Client: The target is a VRR-NUC domain-containing protein from the Terrabacteria group.

Target sequence: MREKTIEQKLVQAVKAKSGIAPKFVSPGFSGVPDRLILLPDGKCGFVEVKVPGGKPRPLQESRIRLLRRLGFLVFVLDDEIQIPHILSEIGGDSGGV

Starting nanobody: QVQLQESGGGLVQAGGSLRLSCAKSGRTFSRYDMGWFRQAPGKEREFVAAISARGRSTNYADSVKGRFTILRDKGMNTAYLQMNSLEPEDTAVYYCAAIYIITSKDIEVDFWGQGTQVTVSS

Consultant: All structures and binding changes here come from computer predictions, not measurements.

Client: Numbering the nanobody sequentially, what do Ser104Glu and Glu108Ile in CDR3 do?

Consultant: The modelled interaction gets weaker, and no reliable pose emerges. In the baseline, Ser104 hydrogen-bonds to target Asp78 and Glu108 forms a salt bridge with target Lys55. Placing an acid beside Asp78 and removing Lys55's charged partner could both hurt.

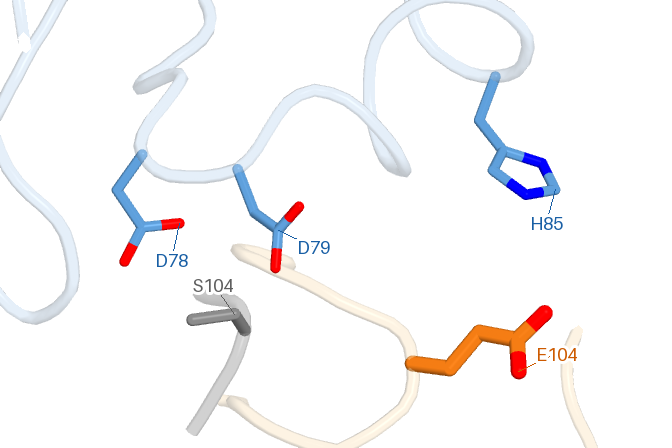
Ser104Glu overlaid on the earlier pose near Asp78, Asp79 and His85, with the old side chain gray, the new one orange and target residues blue. Dashes in these pictures mark polar contacts in a single prediction; the discussion ignores those that don't recur across predictions.

Client: What about Thr103His, also in CDR3?

Consultant: The modelled interface deteriorates. Threonine only grazes target Asp78, yet histidine leaves the placement uncertain. The ring may be too bulky here.

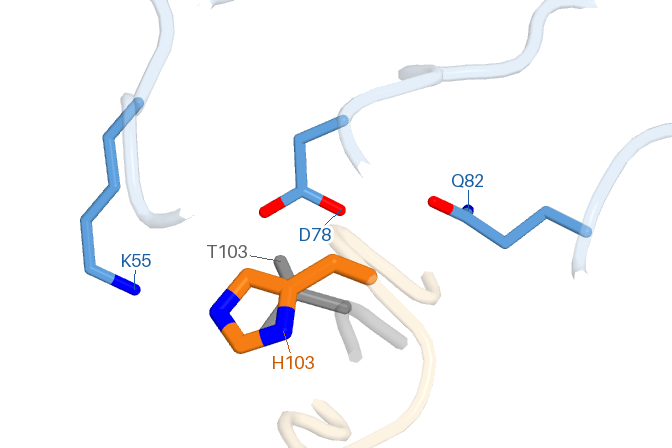
Thr103His with target Lys55, Asp78 and Gln82.

Client: And Tyr100Leu in the same loop?

Consultant: The modelled interaction gets stronger, so this becomes the baseline. Leucine gives up tyrosine's packing against target Glu61 but keeps the packing on Arg65 and the backbone hydrogen bond to Arg68. Binder Arg31 also gains contacts with target Gly71 and Leu73. Perhaps the smaller side chain lets the loops settle better against this helix.

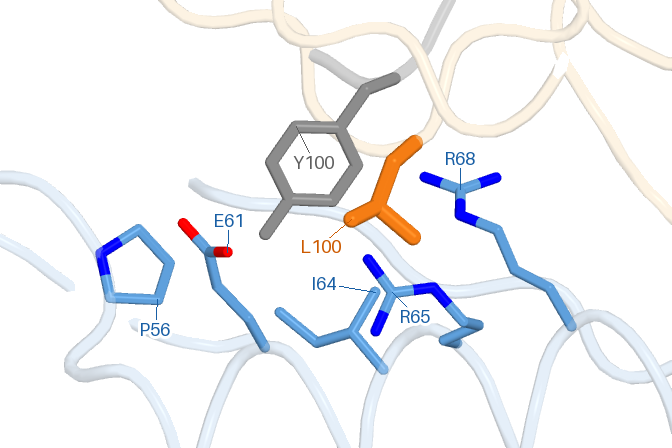
Tyr100Leu with target Glu61, Ile64, Arg65 and Arg68.

Client: How does Ser57Ala in CDR2 fare?

Consultant: The modelled interface is essentially unchanged, and the baseline stays. Serine only brushes target His85 and alanine has no lasting contact, so the hydroxyl seems to contribute little.

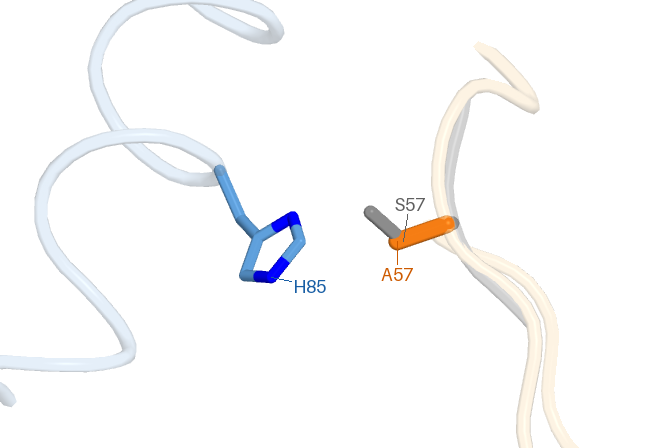
Ser57Ala with target His85.

Client: What happens with Ser104Glu plus Asp110Asn in CDR3?

Consultant: The modelled interaction gets much weaker, with no dependable pose. Glutamate again replaces the serine bonded to target Asp78, while asparagine removes the charge that pairs with target Arg65. Either could be responsible.

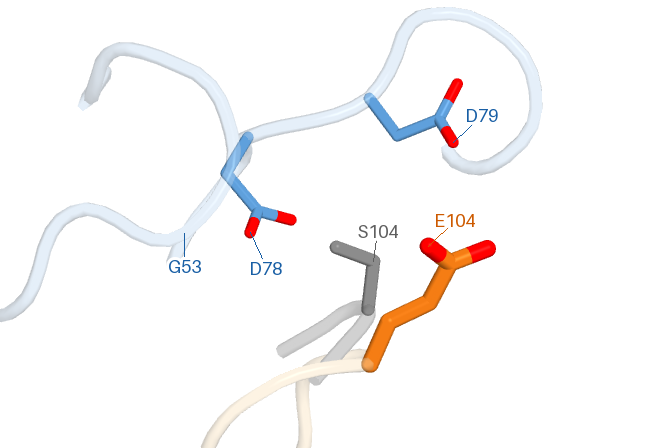
Ser104Glu overlaid on the earlier pose near target Gly53, Asp78 and Asp79.

Client: And Tyr32Asp in CDR1 with Ser52Lys in CDR2?

Consultant: The modelled interface deteriorates sharply, and the nanobody has no settled position. Tyr32 lies against target Arg68, and Ser52 hydrogen-bonds to target Glu89. The new charges look complementary, but losing the ring or crowding the serine's site may outweigh that.

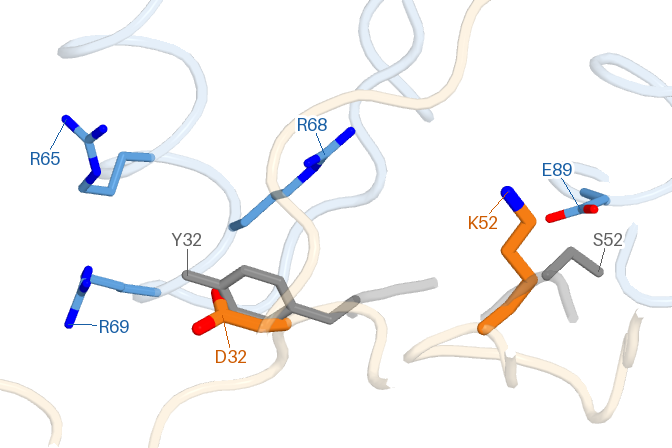
Ser52Lys and Tyr32Asp with target Arg65, Arg68, Arg69 and Glu89.

Client: What of Asp33Arg in CDR1 with Ser57Arg?

Consultant: Here the modelled interaction gets far weaker. Asp33 sits near the like charge of target Glu89, so reversing it looks attractive, and Ser57 hardly meets His85. With no trustworthy pose, the contacts cannot explain the loss, though the long arginines may not fit.

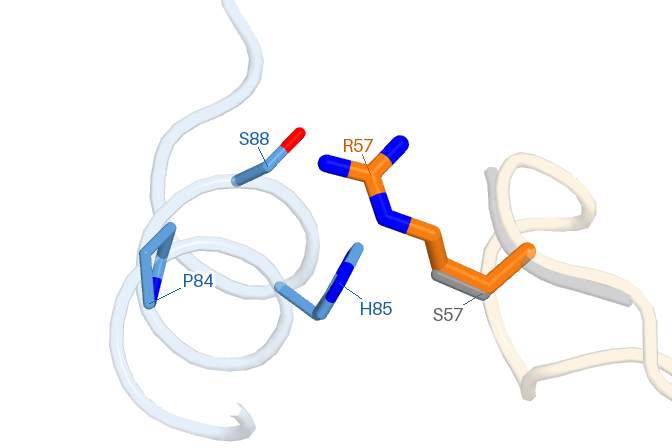
Ser57Arg overlaid on the earlier pose near target Pro84, His85 and Ser88.

Client: How about Arg31Leu in CDR1 with Asp106Asn in CDR3?

Consultant: The modelled interface improves, and both edits enter the baseline. Leucine keeps the backbone-to-backbone bond with target Arg68 and the packing on Gly71, Phe72 and Leu73, but loses arginine's other hydrogen bonds. Asn106 gives up the salt bridge to target Lys55 and just skims Gly53. Binder Ser104 gains packing on target Asp79, but the contacts do not readily explain the gain.

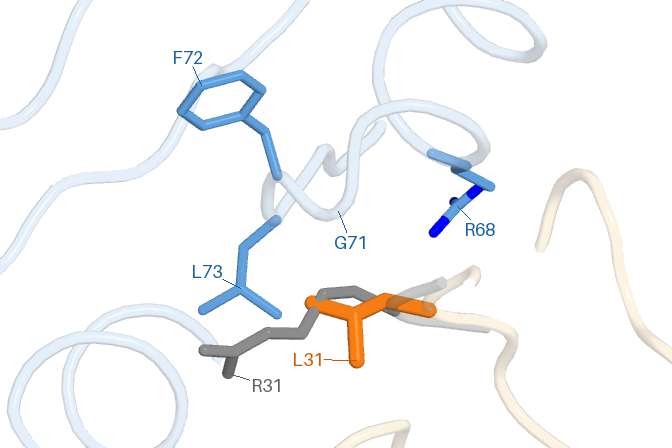
Arg31Leu with target Arg68, Gly71, Phe72 and Leu73.

Client: What do Thr103Lys and Lys105His do in CDR3?

Consultant: They make the modelled interaction much weaker, leaving the pose unresolved. Thr103 now rests against target Val76 and Asp78, while Lys105 only skirts Gly53 and Asp78. The threonine has more contact to lose, but this pair cannot separate the effects.

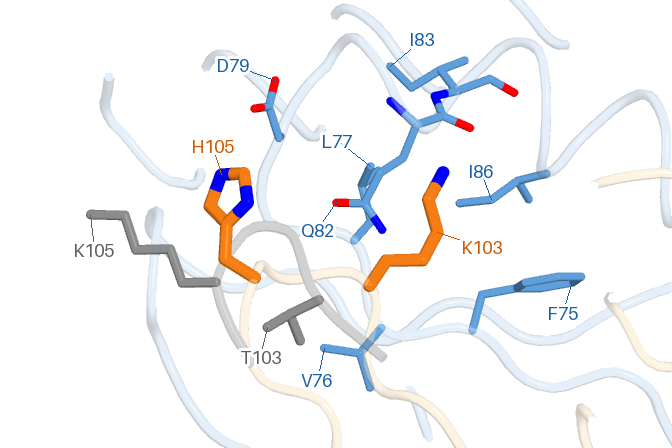
Thr103Lys and Lys105His overlaid on the earlier pose near target Val76, Asp79 and Gln82.

Client: And Ser30Trp with Leu31Arg in CDR1?

Consultant: The modelled interaction gets stronger, and both edits are carried forward. Ser30 scarcely reaches target Arg68 and Arg69, whereas tryptophan packs against Arg69 and hydrogen-bonds to its backbone. The restored Arg31 keeps leucine's packing and regains a backbone hydrogen bond to Arg68. Binder Tyr32 also engages Arg69. Aromatic rings suit arginine's long, flat-ended side chain, though the credit belongs to the pair.

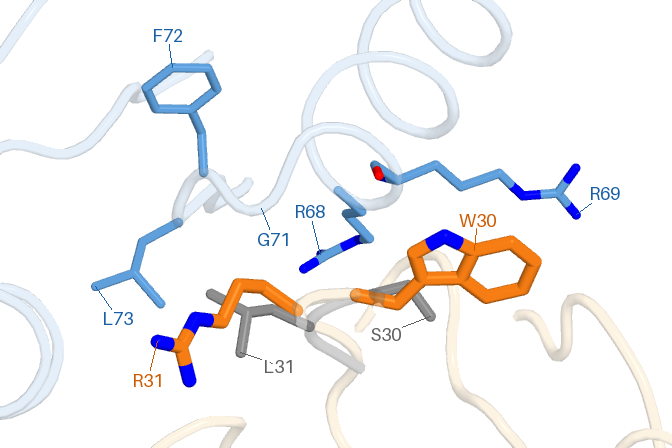
Leu31Arg and Ser30Trp with target Arg68, Arg69, Gly71, Phe72 and Leu73.

Client: What about Arg31Leu with Gly55Pro in CDR2?

Consultant: The modelled interface deteriorates greatly, and no clear pose remains. Arg31 holds target Arg68 and the Gly71 to Leu73 stretch, while Gly55 hardly touches Glu89. Leucine is tolerated at 31 in an earlier design, so I suspect proline distorts CDR2, although leucine might also behave differently beside Trp30.

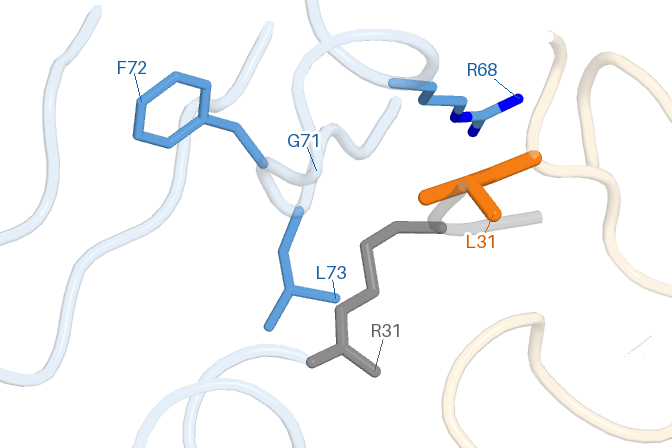
Arg31Leu with target Arg68, Gly71, Phe72 and Leu73.

Client: How does Arg56Ser in CDR2 compare?

Consultant: The modelled interaction holds about steady, and the baseline keeps arginine. Serine loses packing on target Gly92 but retains the packing and backbone bond to Glu89, adding a side-chain hydrogen bond there. A positive charge seems unnecessary at this position.

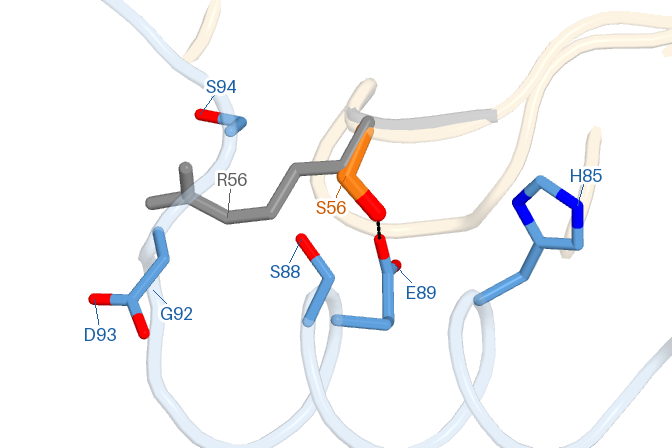
Arg56Ser with target Ser88, Glu89, Gly92 and Asp93.

Client: And Thr103Lys alone?

Consultant: The modelled interaction gets far weaker, without a credible pose. This edit could therefore account for the earlier loss with Lys105His. Together with the histidine result, it suggests that the spot against target Val76 and Asp78 suits compact threonine, even though lysine would complement the acid.

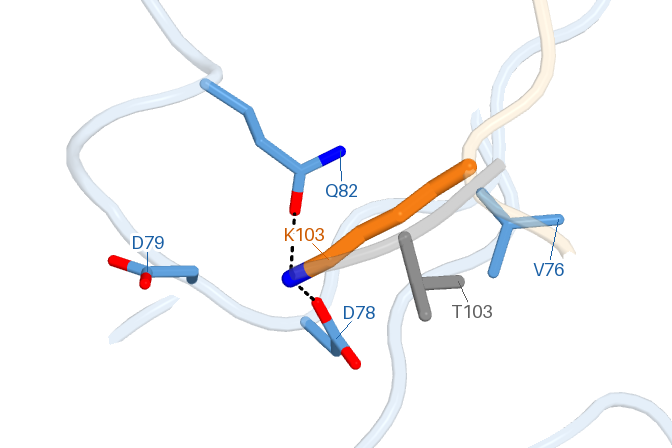
Thr103Lys with target Val76, Asp78, Asp79 and Gln82.

Client: What follows from Tyr32Arg with Ile102Leu in CDR3?

Consultant: The modelled interface deteriorates severely. Tyrosine packs against target Arg68 and Arg69 and hydrogen-bonds to Arg69, whereas arginine barely reaches Arg68. Binder Trp30 also loses its packing on Arg69, and Arg31 its bonds to Arg68. Either residue at 102 only grazes target Val76 and Gln82, so a positive charge facing the target's arginines is the likelier cause.

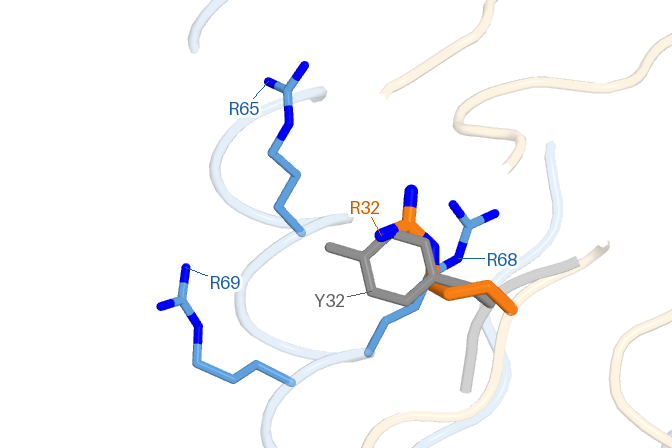
Tyr32Arg with target Arg65, Arg68 and Arg69.

Client: And Tyr32Phe with Arg56Ser?

Consultant: With these, the modelled interaction gets weaker. Ser56 contacts target Glu89 as it does on its own, where it is neutral. That points to Phe32, which still lies against target Arg68 but loses both the hydrogen bond and the packing with Arg69. Tyrosine's hydroxyl appears to matter.

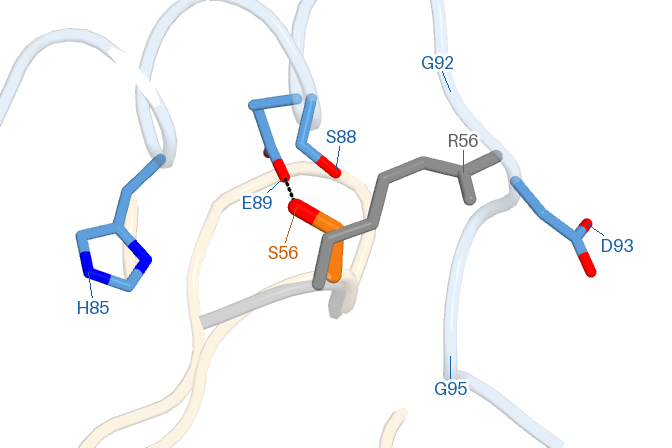
Arg56Ser with target Ser88, Glu89, Gly92 and Asp93.

Client: How do Gly55Ser and Leu100Glu fare?

Consultant: The modelled interface deteriorates heavily, and the pose is in doubt. Leu100 packs on target Arg65 and bonds to Arg68 through its backbone. Glutamate might pair with those arginines, but it loses the nonpolar surface and could approach target Glu61. Alternatively, CDR2 may need the flexibility of Gly55 beside target Glu89.

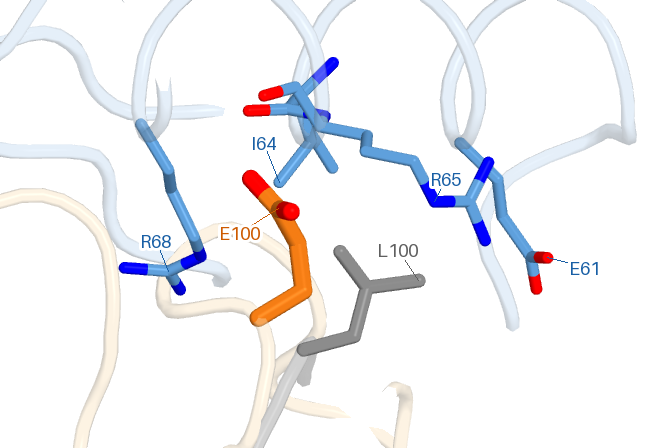
Leu100Glu overlaid on the earlier pose near target Glu61, Ile64, Arg65 and Arg68.

Client: What about Ser104Leu?

Consultant: The modelled interaction gets weaker. Leucine packs against target Asp79, but serine's side-chain and backbone hydrogen bonds to Asp78 disappear. This acidic spot apparently prefers a small hydrogen-bond donor, consistent with both Ser104Glu designs.

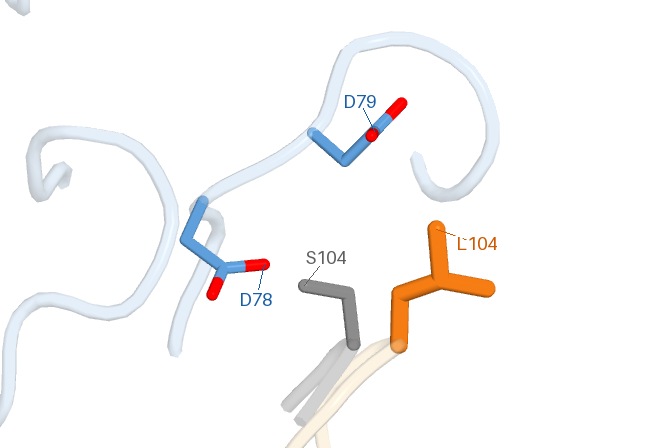
Ser104Leu with target Asp78 and Asp79.

Client: And Ile101Phe in CDR3?

Consultant: The modelled interface improves, giving a new baseline. Phenylalanine keeps isoleucine's packing on target Pro56, Glu61 and Val76, and trades Ile64 for Lys55. Binder Leu100 picks up Ile64, and Asp33 gains a salt bridge to target Arg68. The broader ring probably fills this partly nonpolar patch better.

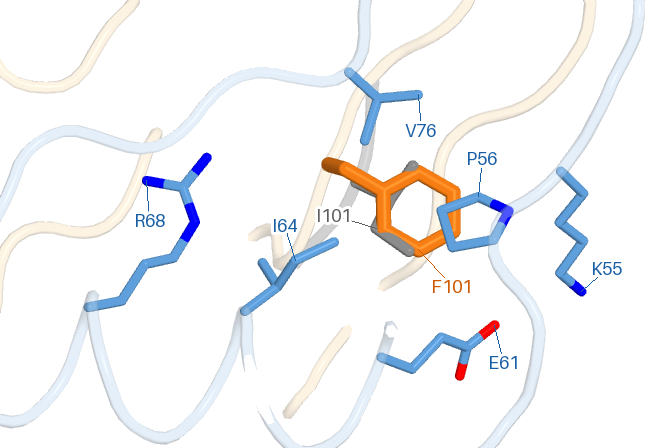
Ile101Phe with target Lys55, Pro56, Glu61, Ile64 and Val76.

Client: Which design is best overall?

Consultant: That one, which carries Ser30Trp, Tyr100Leu, Ile101Phe and Asp106Asn. Its modelled interaction is much stronger than the starting design's, and its pose is predicted with confidence.

Final nanobody: QVQLQESGGGLVQAGGSLRLSCAKSGRTFWRYDMGWFRQAPGKEREFVAAISARGRSTNYADSVKGRFTILRDKGMNTAYLQMNSLEPEDTAVYYCAAILFITSKNIEVDFWGQGTQVTVSS

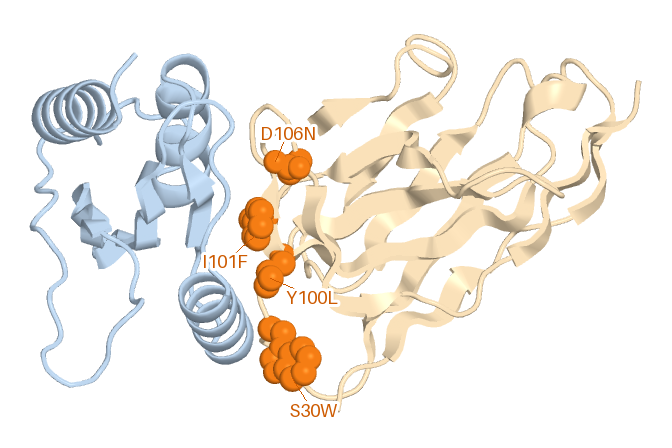
The final complex, with the target pale blue, the binder pale orange and side chains that differ from the start as orange spheres.

Client: So what does this target want from a binder?

Consultant: The predictions favor aromatic and acidic partners for the target helix bearing Arg65, Arg68 and Arg69. Binder Trp30 and Tyr32, with its hydroxyl, engage Arg69, while Asp33 and Asp110 form salt bridges to the helix. Position 31 supplies backbone bonding and packing, with either arginine or leucine.

In CDR3, they favor nonpolar Leu100 against target Ile64 and Arg65, Phe101 against Pro56 and Val76, and small, polar Thr103 and Ser104 at Asp78. Binder Glu108 pairs with target Lys55. CDR2 holds target Glu89 through Ser52 and backbone bonds, with some freedom at binder positions 56 and 57.

They argue against larger side chains at binder positions 103 and 104 and against replacing Tyr32. Replacing Gly55 also looks risky, though it only changes alongside other edits. Adding a charge just because an opposite one lies nearby brings no predicted gain in these designs.